# Shaping a minibinder against a hemerythrin domain protein

The target is a hemerythrin domain-containing protein from Ferrovibrio sp., and the sequence used here may be just one domain of it. The site is a helical surface with charged, polar and aromatic side chains.

Target sequence: MSATERYRLHHIELDALFDRVHHSLHNTAGESWARDLTRLLAEFTSRLSTHLSVEDHTLYPTLLAAGDRNLATMATRYQNEMGDLYKSYMEFWQRWRTSGALHREIDRFLPEARQIFARLRARIEREDRELYPLADQVLG

Starting minibinder, 75 residues: SKKEDKKKLMKFVEKKLDEYFKDTKNPSKEDVFEAVRKIEPKKFLKKVDDGVDPDLVPTNKDFKEVVDKILKKHK

Folding the sequences together gives this model.
Amino acid sequence: MSATERYRLHHIELDALFDRVHHSLHNTAGESWARDLTRLLAEFTSRLSTHLSVEDHTLYPTLLAAGDRNLATMATRYQNEMGDLYKSYMEFWQRWRTSGALHREIDRFLPEARQIFARLRARIEREDRELYPLADQVLG
Amino acid sequence: SKKEDKKKLMKFVEKKLDEYFKDTKNPSKEDVFEAVRKIEPKKFLKKVDDGVDPDLVPTNKDFKEVVDKILKKHK
């Protein structure tokens, strides 16, 4: 199996959560919307955190040790970028952690949420399309 | 306290991993991380009013710490 197969499977699971978040951000009707979204965000946060812990402590060390300059340069850039984005995401989660906050400031919440989730999804998609193919080519 | 509550949550995760690996010597780091991912987050996340207490949501570093403990215990 390819060196990146496990991490691609993680991305498929995260994609399902991204779809659920996207749906909730575009369907804000309902008495329980804010409570349900808050719980979904907590689930997403846990899943994101475990995935990034796996990548940081298994995948990225392997990529950096592979002996390929292009792969090491890309891997370093991707890891640093995702670290910064994770910090931004955790700040977003801190601001919006309760359904009351979401409900009171929905007009500020929705654009911010749409932006951070789009950034996360795009960054993960770049792994699938750019980093992982190079990793598989180098590691075989 | 919130620090004590987080310790209880991470102890729950550790207990589940200990059970999963009880008959396994020298599990790989990847296998332990994958087992962490299979623990359902809703069962260990504390609810606060209409949401989960963010101080109790485990972080990247929290998961690394528990994985390191499991790797050490099951050598």
């Amino acid at each position: 199996m390819s060196a990146t197969e496990r991490y691609r499977l993680h991305h498929i699971e995260l994609d399902a959560l991204f779809d659920r978040v996207h749906h909730s951000l575009h369907n804000t009707a309902g008495e329980s919307w804010a409570r349900d979204l808050t719980r979904l965000l907590a689930e997403f946060t846990s899943r994101l955190s475990t995935h990034l812990s796996v990548e940081d402590h298994t995948l990225y060390p392997t990529l950096l040790a592979a002996g390929d300059r292009n792969l090491a340069t890309m891997a370093t850039r991707y890891q640093n970028e995702m670290g910064d984005l994770y910090k931004s995401y955790m700040e977003f989660w801190q601001r919006w952690r309760t359904s009351g906050a979401l409900h009171r400031e929905i007009d500020r919440f929705l654009p911010e949420a749409r932006q951070i989730f789009a950034r996360l999804r795009a960054r993960i998609e770049r792994e699938d399309r750019e980093l992982y193919p190079l990793a598989d080519q180098v590691l075989g | 306290s919130k620090k004590e509550d987080k310790k209880k949550l991470m102890k729950f995760v550790e207990k589940k991993l200990d059970e999963y690996f009880k008959d396994t010597k020298n599990p790989s780091k990847e296998d332990v991380f994958e087992a962490v991912r299979k623990i359902e987050p809703k069962k260990f996340l504390k609810k606060v009013d209409d949401g989960v207490d963010p101080d109790l949501v485990p972080t990247n570093k929290d998961f690394k710490e528990v994985v390191d403990k499991i790797l050490k215990k099951h050598k």

All structures here are generated by a model, and the effects on binding are predicted from them rather than measured. Each step makes one swap in the binder and compares it with the working design, the best version so far.

## Helix 3 and the loop before it

The first step is K64M. In helix 3 of the starting binder, K64 lies against the target's H57. With K64M, predicted binding weakens. Methionine still reaches H57, so the contact survives without the charge. Lysine may suit this position for its polar tip, though the contacts do not establish why. K64 stays.

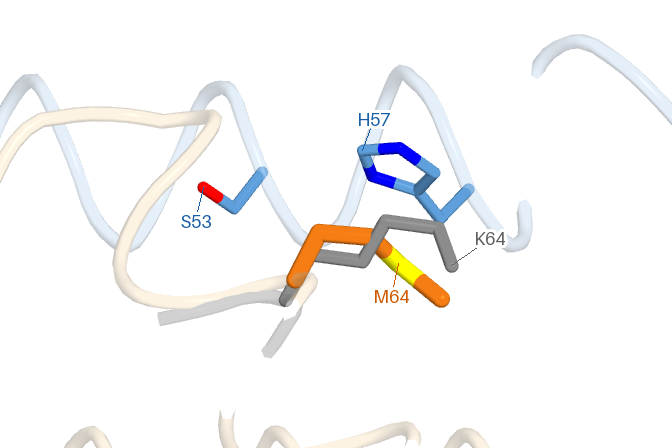
K64M near target S53 and H57, with the old side chain in gray, the new one in orange and target residues in blue. Dashes in these pictures mark polar contacts in a single prediction; some don't hold up in repeat predictions, and the text doesn't count them.

V52I adds a carbon to a loop valine that rests on the target's A42. According to the structural model, the swap leaves binding essentially unaffected. Isoleucine has no steady contact with the target, and elsewhere binder E30 loses its hydrogen bond to target Y7. Neither interaction appears to count for much, and the working design keeps valine.

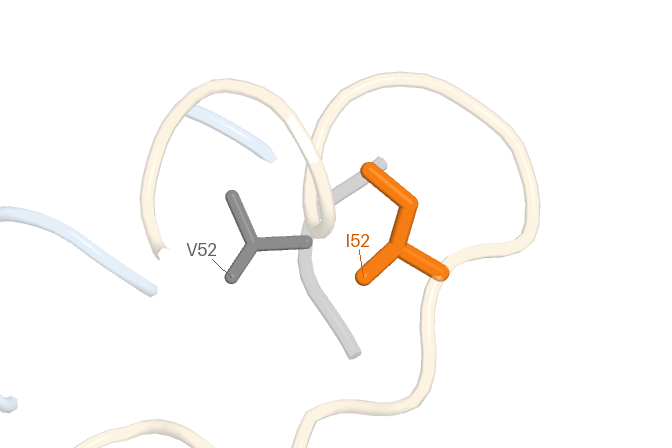
V52I, with the old binder laid onto the new pose and no target residue close enough to draw.

Further along the loop, P54E replaces a proline that sits against target W93 and R97. Bearing this swap, the binder is predicted to bind with about the same strength. Glutamate only grazes R97 and forms no salt bridge: an opposite charge nearby does not guarantee an ion pair. The swap is set aside.

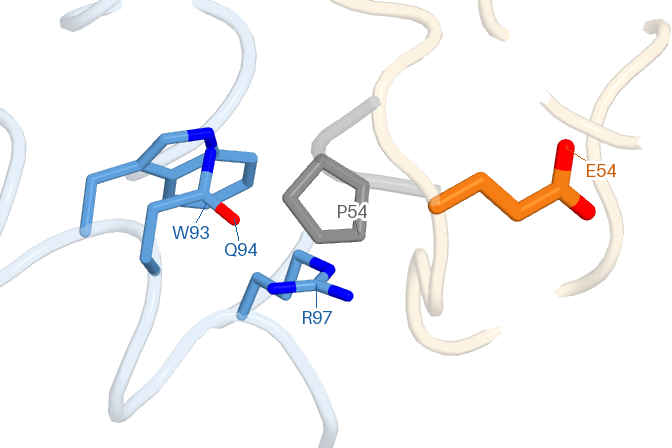
P54E beside target W93, Q94 and R97.

## The middle of helix 2

E34V takes out a glutamate that forms a salt bridge with target R6 and a hydrogen bond with target H10. The prediction is far weaker binding than for the working design. The model cannot place this variant confidently, so its contacts are unknown. Valine can make neither polar interaction, which plausibly explains the loss. E34 remains.

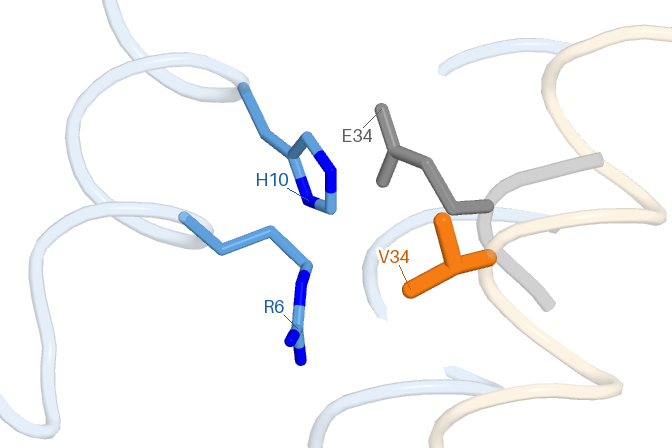
E34V with target R6 and H10.

Next door, F33N replaces a ring that spreads across target S53, V54, H57 and T58. F33N weakens predicted binding. Again the pose is too uncertain to read, but a small polar amide is probably a poor substitute for a broad hydrophobic face. Phenylalanine is retained.

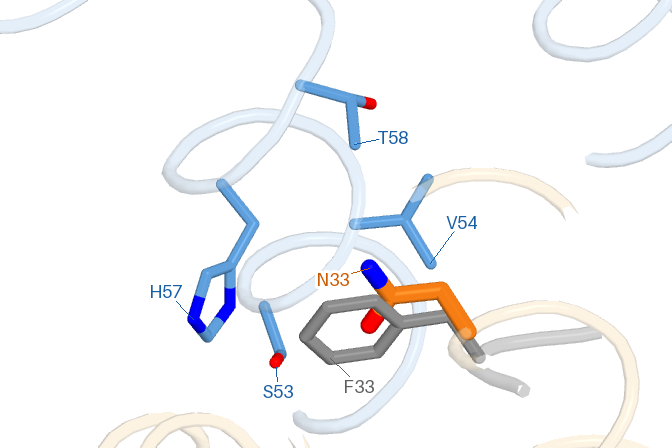
F33N with target S53, V54, H57 and T58.

## Helix 3 opposite target D56

The binder's N60 touches target S53 and Y86, makes backbone hydrogen bonds with both, and also hydrogen-bonds to S53 and D56. The swap here is N60K. With it, predicted binding improves.

Lysine preserves the backbone bonds and the packing, extends to target L52, and forms a salt bridge with D56. The likely advantage is that both parts of the side chain find a use: the carbon chain covers nonpolar surface while the amine meets a carboxylate. N60K enters the working design.

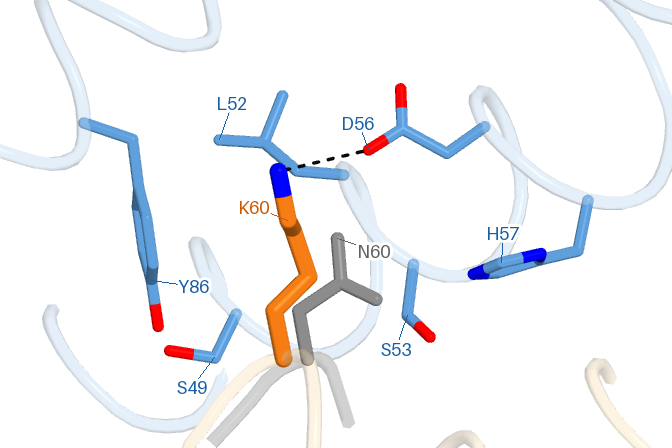
N60K among target L52, S53, D56 and Y86.

K60R then exchanges that lysine, with its D56 salt bridge and its contacts to target L52, S53 and Y86, for the other strongly basic residue. According to the model, binding decreases. Arginine keeps all those interactions and even adds target S49, so the contacts alone do not explain the result. Its wider, flat end may fit less comfortably. K60 stays.

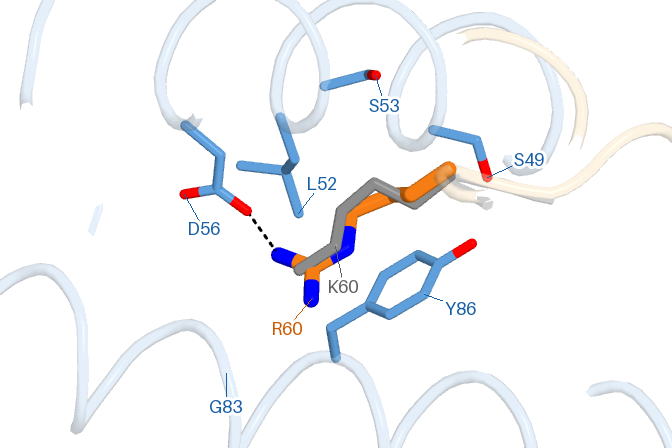
K60R among target S49, L52, S53, D56 and Y86.

## The far end of helix 2

L45Y enlarges a binder leucine that only brushes target A42 and E43. Bearing tyrosine, the binder is expected to bind with unchanged strength. The ring does settle against A42, but an alanine offers little surface to bury, which may limit the return. Leucine is kept.

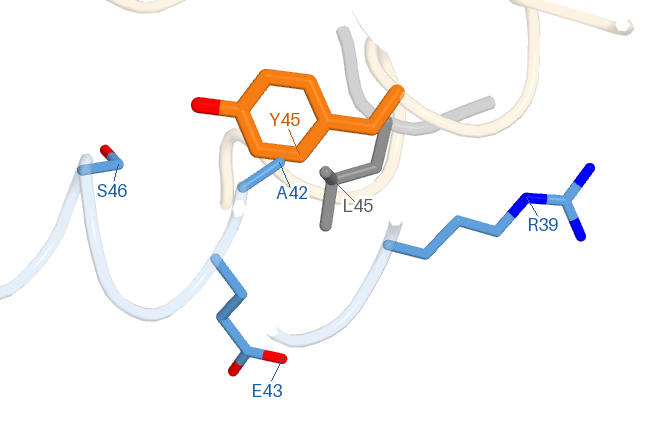
L45Y near target R39, A42, E43 and S46.

D49E lengthens an aspartate that has only glancing contact with target R35 and R39. Predicted binding comes out level with the working design. Glutamate lies along R39 and forms a salt bridge with it. At the edge of an interface, such a pair may barely repay the cost of displacing water. The swap is not carried forward.

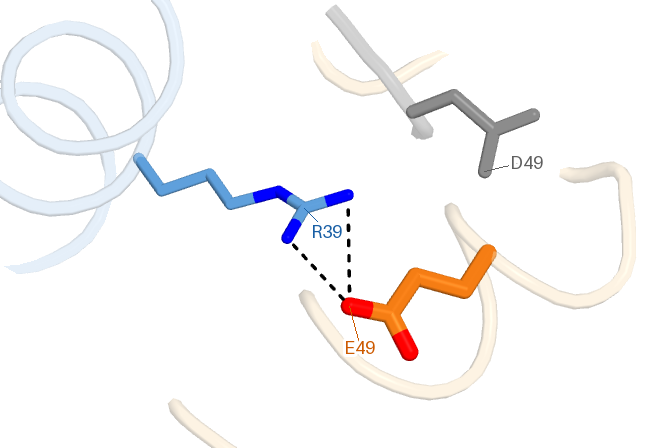
D49E near target R39, with the old binder laid onto the new pose.

## The surface around target R47 and T50

R37F changes a heavily engaged residue. Binder R37 forms a salt bridge with target E13, hydrogen-bonds to H10, and touches H10, T50 and V54. It also makes a backbone hydrogen bond with target R47, whose positive charge lies close to its own. R37F improves predicted binding.

The ring fits against target H10, E13, R47, T50 and H51, and the backbone bond persists. Nearby, binder V36 gains contact with T50, and binder P41 with target E43 and S46. Broad packing and relief from like-charge repulsion probably outweigh the lost salt bridge, although one swap cannot separate the two. F37 joins K60 in the working design.

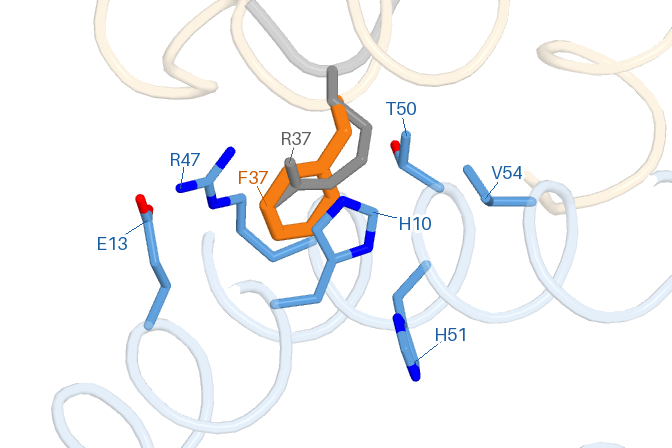
R37F among target H10, E13, R47, T50 and H51.

F63Y adds a hydroxyl to the helix 3 ring that rests on target S49 and T50. With F63Y, predicted binding holds steady. Tyrosine keeps that packing and gains a hydrogen bond to target S46, perhaps merely replacing one that the serine would make with water. F63 remains.

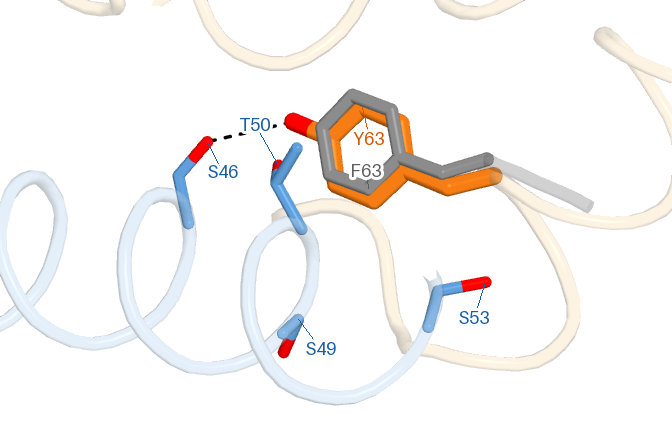
F63Y with target S46, S49, T50 and S53.

E40A trims a helix 2 glutamate that is only just in contact with target R47. According to the structural model, binding increases.

Alanine has no steady target contact, so any benefit seems indirect. Binder P41 shifts from target E43 to T50, and binder F44 comes onto target A42. Meanwhile, binder V36 and L45 lose their contacts with T50 and A42, respectively, and binder K2 approaches the like-charged target R97. Alanine may stabilize the helix or let it seat better, but this mixed picture does not settle the cause. E40A is carried forward.

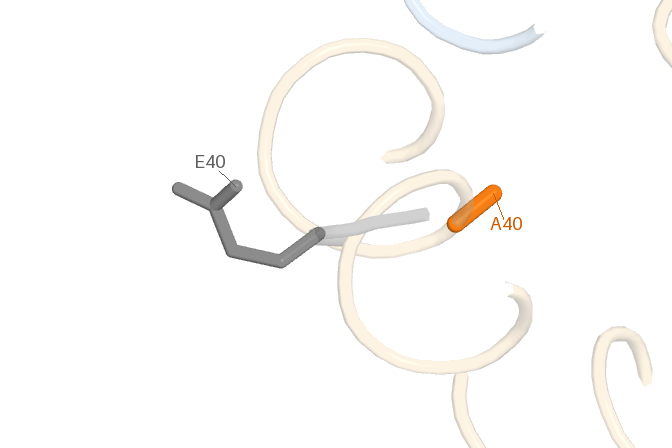
E40A, with the old binder laid onto the new pose and no target residue close enough to draw.

K38Q neutralizes a binder lysine that skims target R47. Bearing this swap, the binder is predicted to bind about as strongly as before. Glutamine finds a hydrogen bond to target E13, but this peripheral interaction apparently adds little. The working design retains K38.

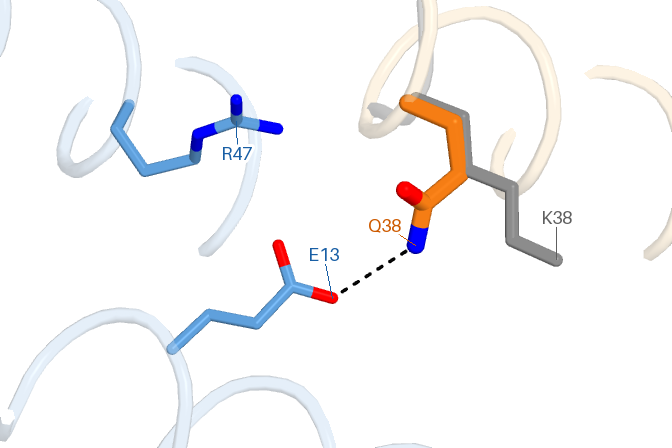
K38Q near target E13 and R47.

## The middle of helix 2, alongside F37

E34V is now tried in the design carrying N60K, R37F and E40A. Here the glutamate lies against target R6, forms a salt bridge with it and hydrogen-bonds to target H10. Predicted binding falls far below that of the working design.

Valine still touches R6, but both polar interactions are gone, and some contacts shift elsewhere. The same large loss in two backgrounds suggests that this spot needs the carboxylate's chemistry, beyond simple contact. E34 stays.

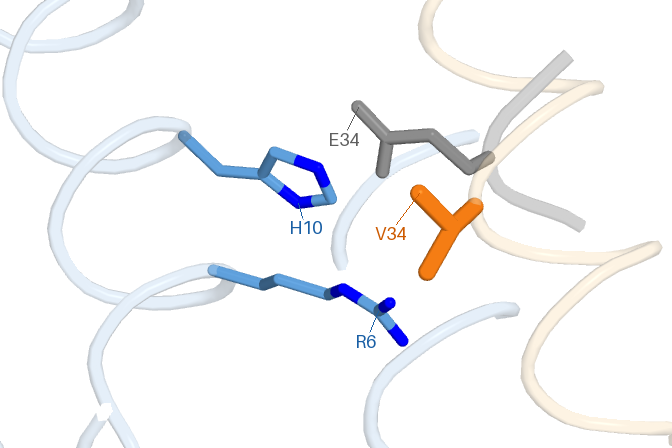
E34V beside target R6 and H10.

F33V substitutes a smaller hydrophobic residue for the ring covering target S53, V54, H57 and T58. F33V sharply weakens predicted binding. Valine reaches only V54. Binder K29 and V67 pick up contacts with T58 and H57, while binder K64 leaves H57, and the rearrangement evidently does not compensate. Taken with F33N, this suggests that the patch needs a large side chain, and that hydrophobicity alone is insufficient. F33 is kept.

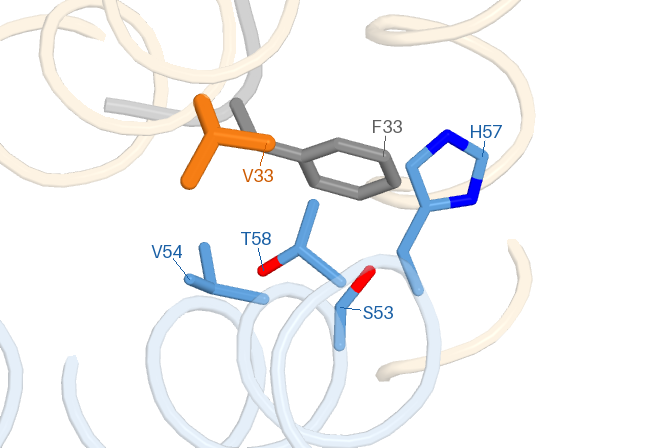
F33V beside target S53, V54, H57 and T58.

## Charge pairs in the loop and helix 3

D55E lengthens a loop aspartate that lies against target R97 and forms a salt bridge with it. With D55E, predicted binding is essentially unchanged. Glutamate makes the same contacts, probably because the loop and the arginine can both adjust to the extra length. D55 remains.

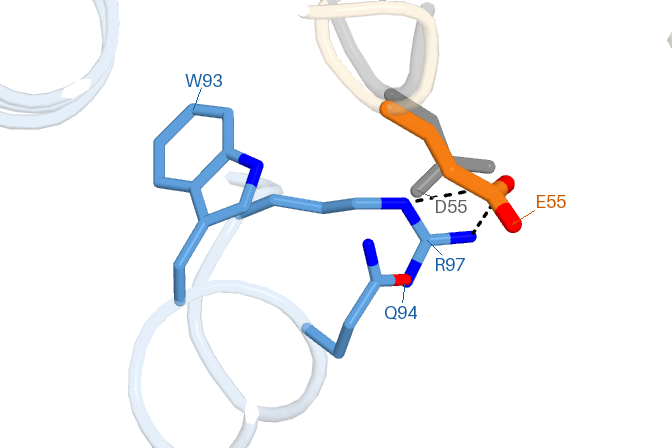
D55E near target W93, Q94 and R97.

K60R is tried in this background too, where lysine still pairs with target D56, touches L52, S53 and Y86, and makes backbone hydrogen bonds with the last two. According to the model, binding decreases greatly. Arginine retains the salt bridge and adds target S49, but the backbone bond with Y86 disappears. That loss may contribute, yet the earlier K60R kept the bond and still fared worse. A poorer fit of the bulkier end group would be consistent with both results. Lysine stays.

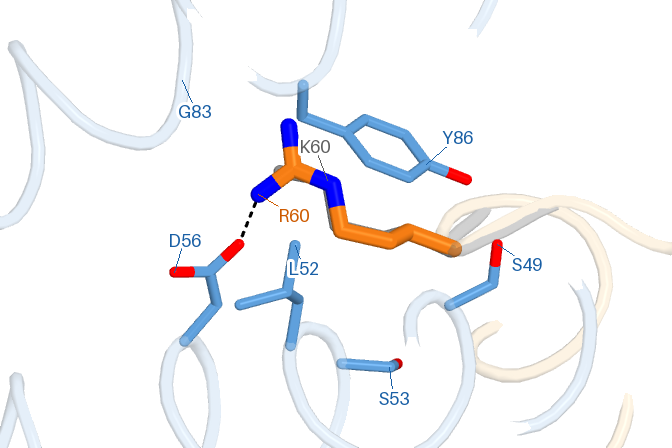
K60R beside target S49, L52, S53, D56 and Y86.

## What the target asks of a binder

The best design combines N60K, R37F and E40A, and is predicted to bind far better than the starting binder, with a confidently modelled interface.

Final sequence: SKKEDKKKLMKFVEKKLDEYFKDTKNPSKEDVFEAVFKIAPKKFLKKVDDGVDPDLVPTKKDFKEVVDKILKKHK

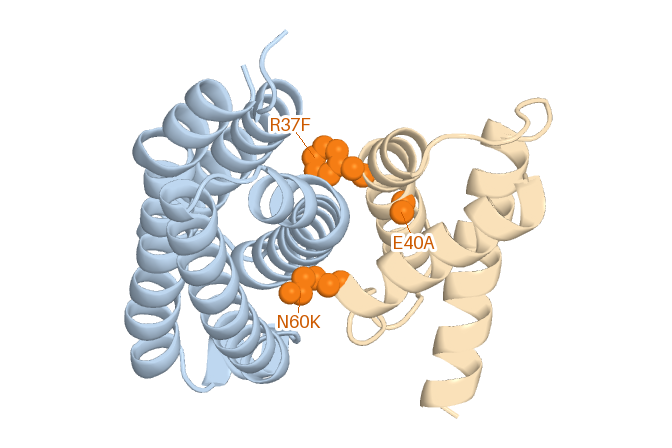
The final complex, with the target in pale blue, the binder in pale orange and the side chains that differ from the start as orange spheres.

The predictions favor large aromatic side chains at two places on the binder's helix 2: F33 over target S53, V54, H57 and T58, and F37 against target H10, E13, R47, T50 and H51. They also favor two charged anchors, binder E34 facing target R6 and H10, and binder K60 reaching past target L52 to D56. Alanine is preferred to glutamate at binder position 40, and lysine to methionine at 64.

Binder positions 38, 45, 49, 52, 54, 55 and 63 tolerate the swaps tried, and new hydrogen bonds or salt bridges there bring no predicted gain. The changes to avoid, on these predictions, are shrinking F33, removing the carboxylate of E34, putting arginine at 60, and restoring arginine at 37 beside the target's own R47.